Side-chain variants of an antibody Fv against a PqqD family protein

The target was a PqqD family protein from unclassified Elusimicrobiota: MPGAEAVTWRKTGDEAVILNLETSEYYSANETGTFIWEQLNAGRKAGRIAAALAEEYGIPSEQAQRDTQAFLADLARLKIIGPEALK

The starting Fv comprised heavy-chain (HC) and light-chain (LC) variable domains: VH: EVQLVQSGAEVKKPGASVKVSCKASGYTSDFYVMHWVRQAPGQGLEWIGGIFPYKGFTYYRRKFQGRVTMTADTSTSTVYMELSSLRSEDTAVYYCARIDLLAPEGRHALAYWGQGTLVTVSS VL: DVQVTQSPSSLSASVGDRVTITCRSSQSVDSPFFRIGLSWYLHKPGKAPQLLIYDASKRASGVPDRFSGSGSGTDFTLTISSLQPEDFATYYCLQSRGFPLTFGQGTKVEIK

A model of the two together, with the target as the first chain:
């Protein structure tokens, strides 16, 4: 996957808009998706992201892990992140 | 609040090209996509393609690939669509439509439309 | 490509009628992490299309309360609760979850 210059994004309110410059597709993440996206852009790995999500929203650890992995898988499928970010 | 003003009607012969402009005024941001949509007589709305002027990236519907070019002049807030090798079935009203990626209601919806430009292709 | 199909293609109605138009996409256009890429437009000859509903169910600014949208996944509905004279027009759904953007074929609402 191309590096950071192939994806650009901005946040308005509690939602991120992510643009894949290689495909010209764009996506508006909701509040939960935006939280995960910001953690990922801060350089955090999936496990730490899931822990932060569970703490922030007061949800069970297993649900936070599933939600985090599902979102990261979506981002990889959309070519917004590389497959290594799933680990 | 954003207004899109398109260039005037055009009459063209088969094989020619047409270049339609779309100028934005009012509050604007640089984080938007300008789409082009047409409607031929008796037909529905048909998406042609779009341009993200910030990076100059374009996406054209496959049917128009090779005949359409979209460009932007960010200094004048103007986007252009050029359609070449015109045929009679290209007779249509051409609209520009803007998705403001930072606006809550405009994200993933065509909230702002130009007035339309009639392009007539006749021999 | 995500295709969308509207139903019906046309209908005849009287002022005051409740009108329901459906839009079905070939793939789901919603997600637990993204906004729904389904919107509805009104189009009259000689005028630009007008956004009515975005995010499947949210009314755009200035759109009267008689217009509502609902649905999820692949099945979406536009409802006009009490049809007014200015509502005789052609209605389109648009999927914008993925590229290319695809319009439904349109539903013409005619006076009975």
């Amino acid at each position: 996957m191309p590096g950071a210059e192939a994806v650009t994004w901005r946040k308005t309110g509690d939602e991120a808009v992510i643009l894949n410059l290689e495909t010209s597709e764009y996506y508006s993440a909701n509040e939960t998706g935006t939280f995960i996206w910001e953690q990922l852009n801060a350089g955090r790995k999936a496990g730490r992201i899931a822990a932060a999500l569970a703490e922030e929203y007061g949800i069970p650890s297993e649900q936070a892990q599933r939600d985090t992995q599902a979102f990261l898988a979506d981002l990889a499928r959309l070519k917004i992140i590389g497959p290594e970010a799933l680990k | 609040e954003v207004q899109l003003v398109q260039s005037g009607a055009e009459v063209k012969k088969p094989g020619a090209s047409v270049k339609v402009s779309c100028k934005a005024s009012g509050y604007t941001s640089d984080f938007y996509v300008m789409h082009w949509v047409r409607q031929a007589p008796g037909q529905g709305l048909e998406w042609i393609g779009g341009i993200f002027p910030y990076k100059g990236f374009t996406y054209y519907r496959r049917k128009f690939q090779g005949r359409v070019t979209m460009t932007a002049d960010t200094s004048t807030s103007t986007v252009y669509m050029e359609l070449s090798s015109l045929r009679s079935e290209d007779t249509a009203v051409y609209y520009c439509a803007r998705i403001d990626l930072l606006a809550p209601e405009g994200r993933h919806a065509l909230a702002y439309w130009g007035q339309g430009t009639l392009v007539t292709v006749s021999s | 490509d995500v295709q969308v199909t509207q139903s019906p293609s046309s209908l005849s109605a009287s002022v005051g009628d409740r009108v329901t138009i459906t839009c079905r996409s070939s793939q789901s256009v919603d997600s637990p992490f993204f906004r729904i890429g389904l919107s509805w437009y009104l189009h009259k000859p000689g005028k630009a299309p007008q956004l009515l509903i975005y995010d499947a169910s949210k009314r755009a600014s200035g759109v009267p309360d008689r217009f509502s949208g609902s649905g999820s996944g692949t099945d979406f509905t536009l409802t006009i609760s009490s049809l007014q004279p200015e509502d005789f027009a052609t209605y389109y759904c648009l999927q914008s979850r993925g590229f290319p953007l695809t319009f439904g074929q349109g539903t013409k609402v005619e006076i009975k």

Numbering is sequential along each chain; binder residues are marked HC or LC, and unmarked residues belong to the target. All structures and binding outcomes were computational predictions, and none was tested experimentally.

The site had two parts. The HC loops covered strands bearing Val17, Leu19 and Tyr26, along with the charged Arg10 and Glu15. CDR-L1 paired with the backbone of Ser28 and Asn30 and reached a helical surface around Phe71. Each variant was built on, and compared with, the best design so far, called the working design.

1. Phenylalanine in place of HC Tyr59, with glutamine in place of LC Arg35, seemed to do nothing to predicted binding. The HC ring still lay against Ser24. The glutamine kept the backbone pairing with Ser28 and replaced a salt bridge to Glu15 with a hydrogen bond, suggesting that this position needed no charge.

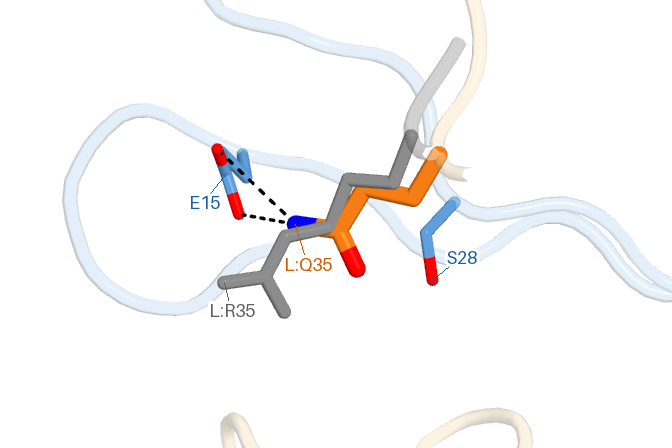
Glutamine in place of LC Arg35 near Glu15 and Ser28, with the old side chain gray, the new one orange and target residues blue. Here and below, any dashes link polar atoms that lie close in one sampled model; a bond that most other predictions lack is treated as absent in the text.

2. Lysine in place of LC Phe33 was a probable wash in the model. Like the ring, it touched Thr32, Gly33 and Phe71 and retained the backbone bond to Asn30. It also formed a salt bridge with Asp67 and a hydrogen bond to Thr32, which may have offset the loss of aromatic surface.

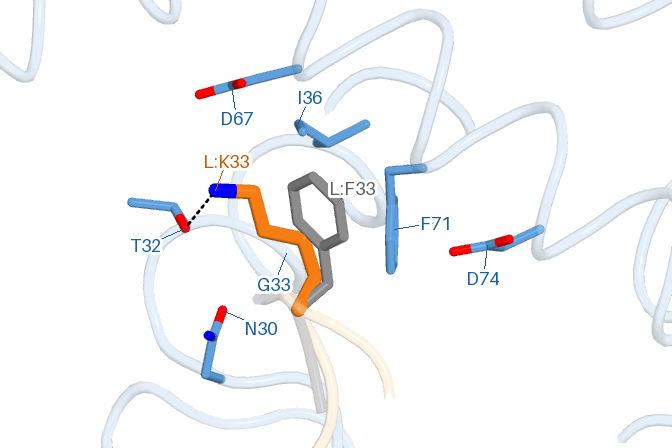
Lysine in place of LC Phe33, with Asn30, Thr32, Asp67 and Phe71.

3. The variant with serine in place of LC Pro32 was predicted to bind no differently from the working design. Both residues bonded to Asn30 through their backbone, an interaction that apparently did not need proline's rigidity.

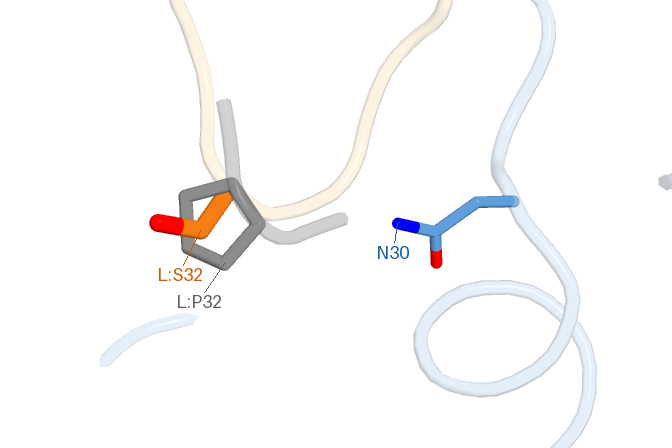
Serine in place of LC Pro32, beside Asn30.

4. Glycine in place of HC His108, with leucine in place of LC Phe34, had a neutral computed effect. Glycine gave up contact with Tyr27 and a hydrogen bond to Ser28, and only grazed Tyr26. Leucine no longer reached Ser28 or Leu78, but its hydrophobic contacts with Tyr27, Ala29 and Phe71 may have sufficed.

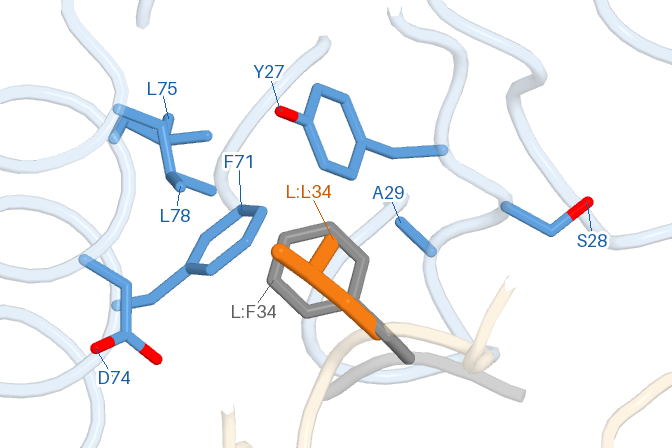
Leucine in place of LC Phe34, with Tyr27, Ala29, Phe71 and Leu78.

5. According to the model, tyrosine in place of HC Phe57 and threonine in place of LC Ile36 together left binding unaffected. Either ring rested on Leu21, and neither residue at LC 36 made a lasting target contact.

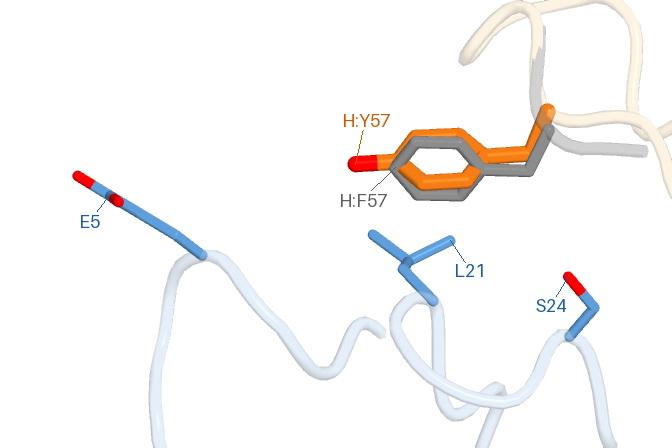
Tyrosine in place of HC Phe57, near Leu21 and Ser24.

6. With tryptophan in place of HC Phe31 and isoleucine in place of HC Val33, the Fv was predicted to bind more strongly than the working design. The larger CDR-H1 ring kept Thr8, Arg10 and Val17 and extended to Trp9 and Leu19, while isoleucine stayed against Tyr26. HC Lys55 also reached Thr8, and HC Leu101 reached Leu19. Fuller coverage of the strands probably helped, although the two mutations' contributions could not be separated. Both were carried forward.

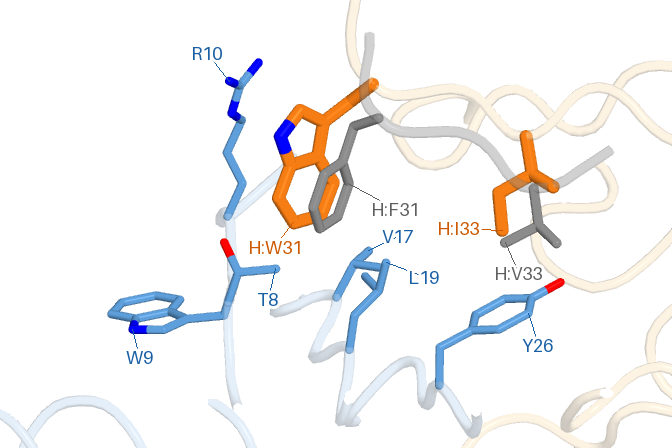
Tryptophan in place of HC Phe31 and isoleucine in place of HC Val33, with Trp9, Arg10, Leu19 and Tyr26.

7. Glycine in place of HC His108, now alone, appeared to make no difference to modelled binding. Hydrogen bonds to Ser28 and most of the packing against Tyr26 and Tyr27 disappeared. As in variant 4, a well-connected side chain seemed dispensable, perhaps because burying its polar ring cost about as much as its contacts returned.

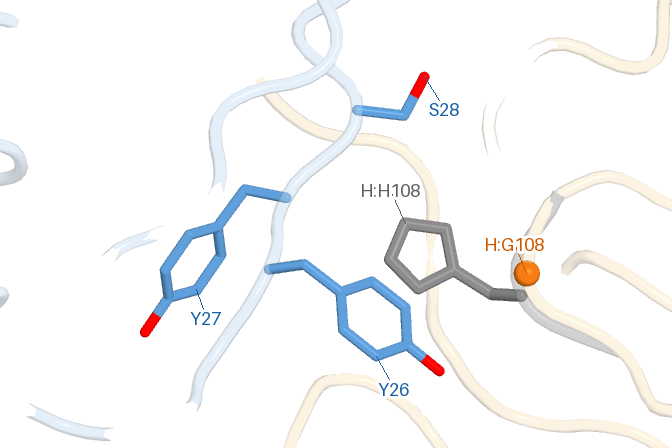
Glycine in place of HC His108, with Tyr26, Tyr27 and Ser28.

8. Lysine in place of HC Arg107 was computed to be a probable tie. Lysine preserved the salt bridge to Glu15 but lost the contacts with Thr12, Tyr26 and Ser28, suggesting that these added little.

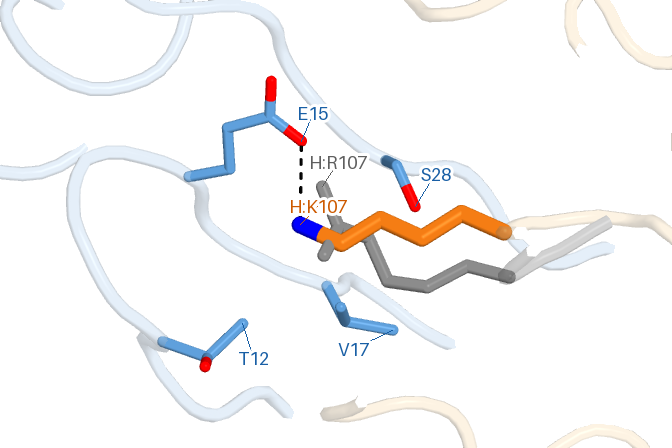
Lysine in place of HC Arg107, with Thr12, Glu15 and Ser28.

9. The variant carrying leucine in place of LC Arg97 matched the working design in predicted binding. Backbone pairing with Tyr26 and packing against Tyr27 both survived, and neither interaction required a charge.

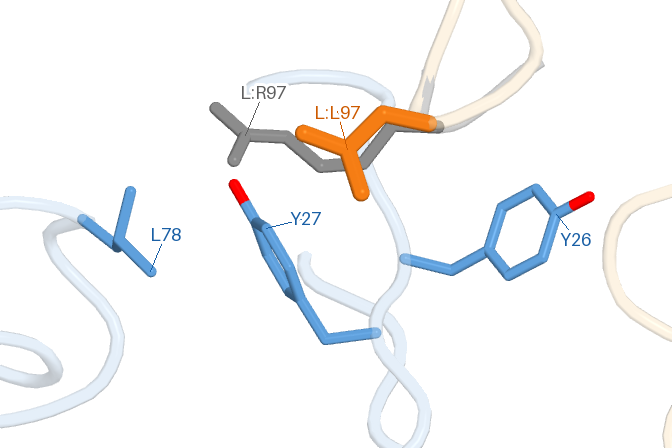
Leucine in place of LC Arg97, with Tyr26, Tyr27 and Leu78.

10. Alanine in place of HC Gly56 had a favorable effect on computed binding and was retained. Neither residue touched the target consistently, so contacts did not explain the gain. Alanine allows fewer backbone conformations and might have steadied CDR-H2.

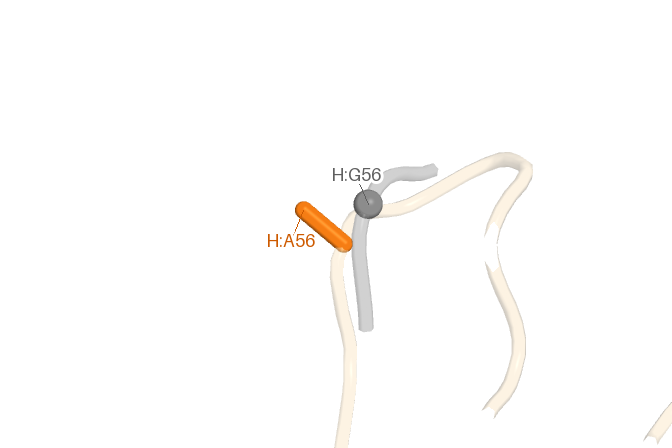
Alanine in place of HC Gly56, with no target residue close enough to draw.

11. According to the model, tryptophan in place of HC Tyr54 decreased binding. Tyrosine had both lain against Arg10 and hydrogen-bonded to it, whereas tryptophan met Thr8 instead. HC Arg107 also lost its packing against Thr12 and Glu15. The bulkier ring, lacking a hydroxyl, probably fitted less well beside Arg10.

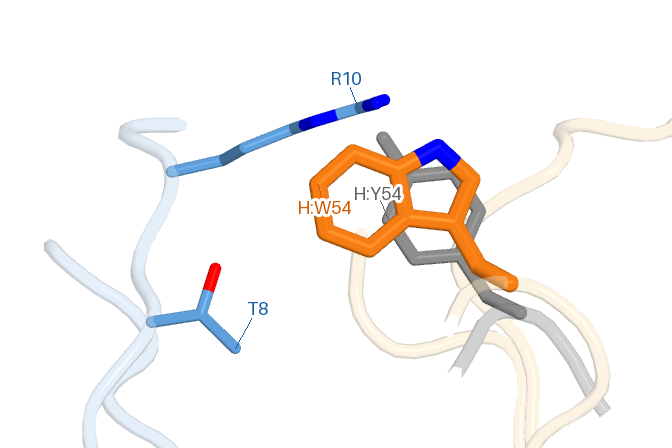
Tryptophan in place of HC Tyr54, with Thr8 and Arg10.

12. With proline in place of HC Asp30 and threonine in place of HC Ile33, the Fv was expected to bind more weakly than the working design. Proline removed the salt bridge to Arg10, and the smaller, polar threonine lost steady contact with Tyr26. HC Trp31 also parted from Val17 and Leu19, and HC Tyr54 lost its hydrogen bond to Arg10. Either mutation, or both, could have unsettled CDR-H1.

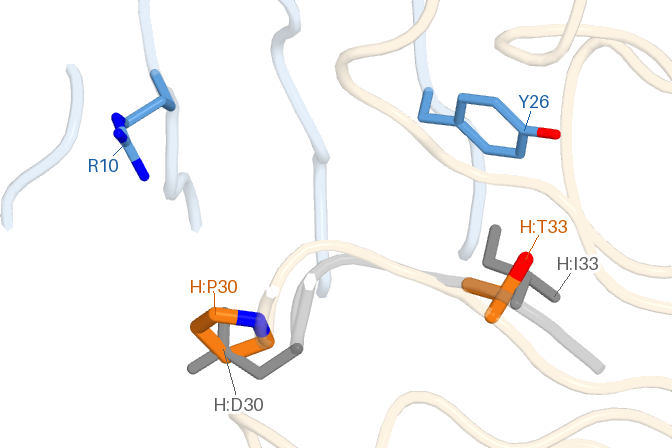
Proline in place of HC Asp30 and threonine in place of HC Ile33, with Arg10 and Tyr26.

13. Valine in place of HC Leu101 seemed to hurt predicted binding. From CDR-H3, leucine had spanned Val17, Leu19 and Tyr26, but valine reached only Val17. HC Tyr54 and HC Arg107 lost packing as well. Valine was probably too short to cover this hydrophobic patch.

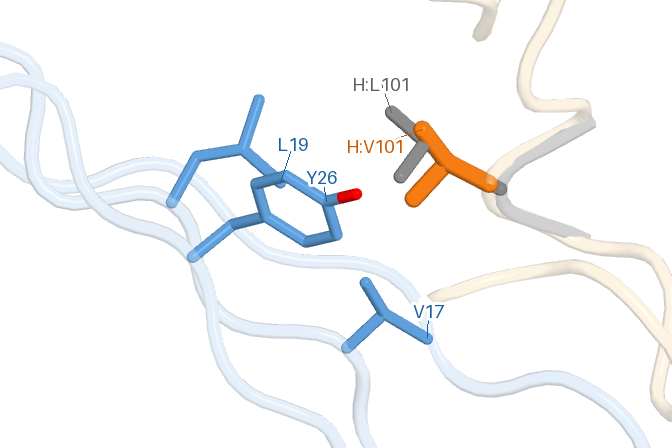
Valine in place of HC Leu101, with Val17, Leu19 and Tyr26.

14. Leucine in place of HC Ile99, with tryptophan in place of HC Leu101, was a probable wash in the prediction. Tryptophan covered Val17, Leu19 and Tyr26, consistent with a need for reach, and the new leucine met Tyr26 more fully. New contacts elsewhere with Thr12, Tyr26 and Asn30 may have balanced those that HC Tyr54 and HC Leu102 lost with Arg10.

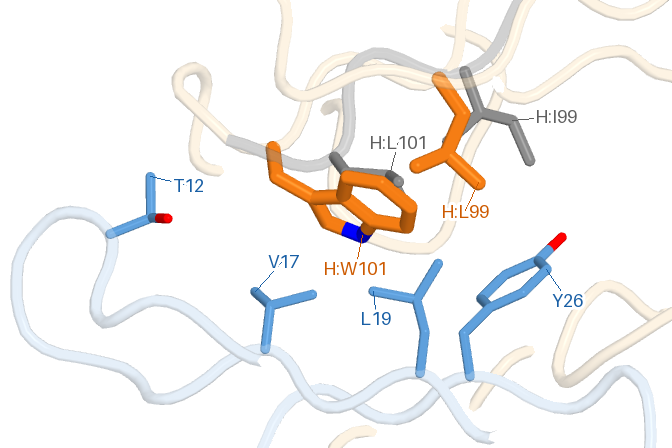
Leucine in place of HC Ile99 and tryptophan in place of HC Leu101, with Val17, Leu19 and Tyr26.

15. The variant with tyrosine in place of LC Pro32 was a stronger predicted binder and became the working design. Tyrosine made only the backbone bond to Asn30 that proline and serine had made, leaving the gain unexplained. Since serine had been neutral, removing proline was unlikely to be the whole reason.

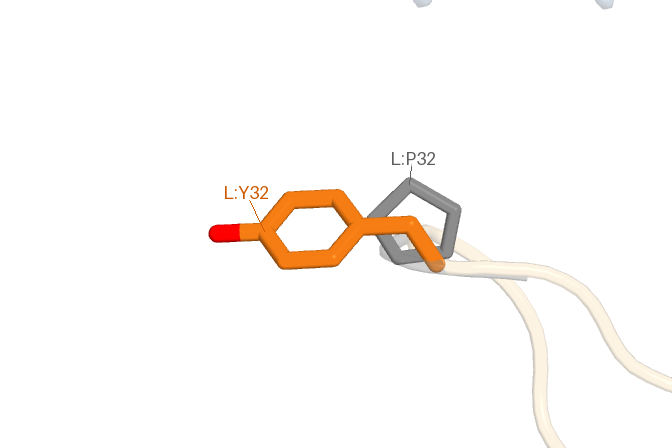
Tyrosine in place of LC Pro32, with no target residue near enough to show.

16. Asparagine in place of LC Ser96 was favorable for modelled binding and was kept. Serine had only brushed Tyr26, whereas asparagine hydrogen-bonded to it, plausibly because its amide reached farther from CDR-L3. This apparently outweighed the packing lost between HC Arg107 and Thr12 and between LC Arg97 and Tyr27.

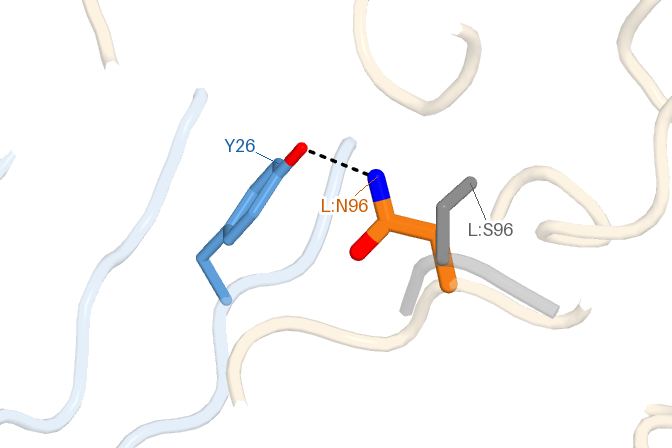
Asparagine in place of LC Ser96, beside Tyr26.

17. According to the model, serine in place of HC Tyr59 left binding unchanged, and it was not adopted. Contact with Ser24 vanished with the ring, suggesting that it had contributed little.

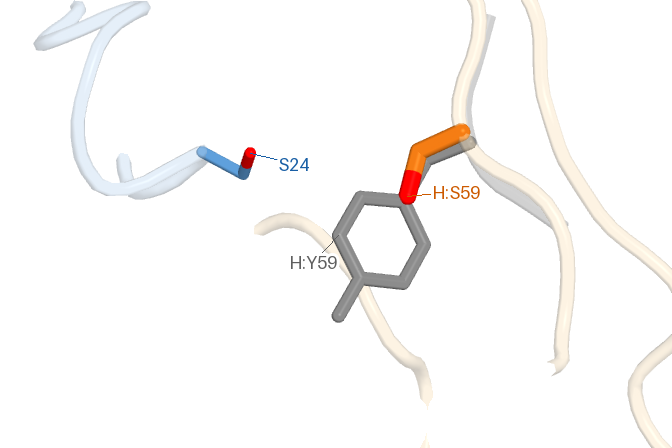
Serine in place of HC Tyr59, near Ser24.

The best design combined HC Trp31, HC Ile33, HC Ala56, LC Tyr32 and LC Asn96. It ranked far above the start in predicted binding, and its interface was modelled with confidence.

Its sequence was: VH: EVQLVQSGAEVKKPGASVKVSCKASGYTSDWYIMHWVRQAPGQGLEWIGGIFPYKAFTYYRRKFQGRVTMTADTSTSTVYMELSSLRSEDTAVYYCARIDLLAPEGRHALAYWGQGTLVTVSS VL: DVQVTQSPSSLSASVGDRVTITCRSSQSVDSYFFRIGLSWYLHKPGKAPQLLIYDASKRASGVPDRFSGSGSGTDFTLTISSLQPEDFATYYCLQNRGFPLTFGQGTKVEIK

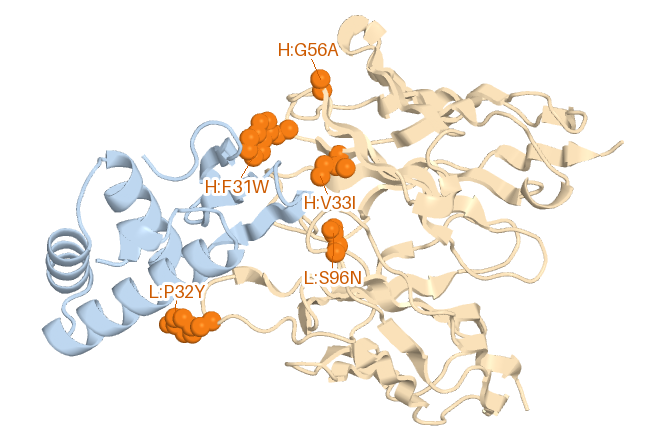
The final complex, with the target pale blue, the binder pale orange and side chains differing from the start as orange spheres.

Overall, the predictions favored broad hydrophobic coverage of Val17, Leu19 and Tyr26, through tryptophan at HC 31 paired with isoleucine at HC 33, and at least leucine's reach at HC 101. Around this patch they favored polar partners: HC Asp30 and HC Tyr54 for Arg10, and LC Asn96 for Tyr26. They also preferred HC Ala56 and LC Tyr32, for reasons the contacts did not reveal. The helical surface was more permissive, accepting lysine at LC 33 or leucine at LC 34, and HC 59 and HC 108 tolerated small residues. The changes to avoid were a shorter side chain at HC 101, tryptophan at HC 54, and proline at HC 30 combined with threonine at HC 33.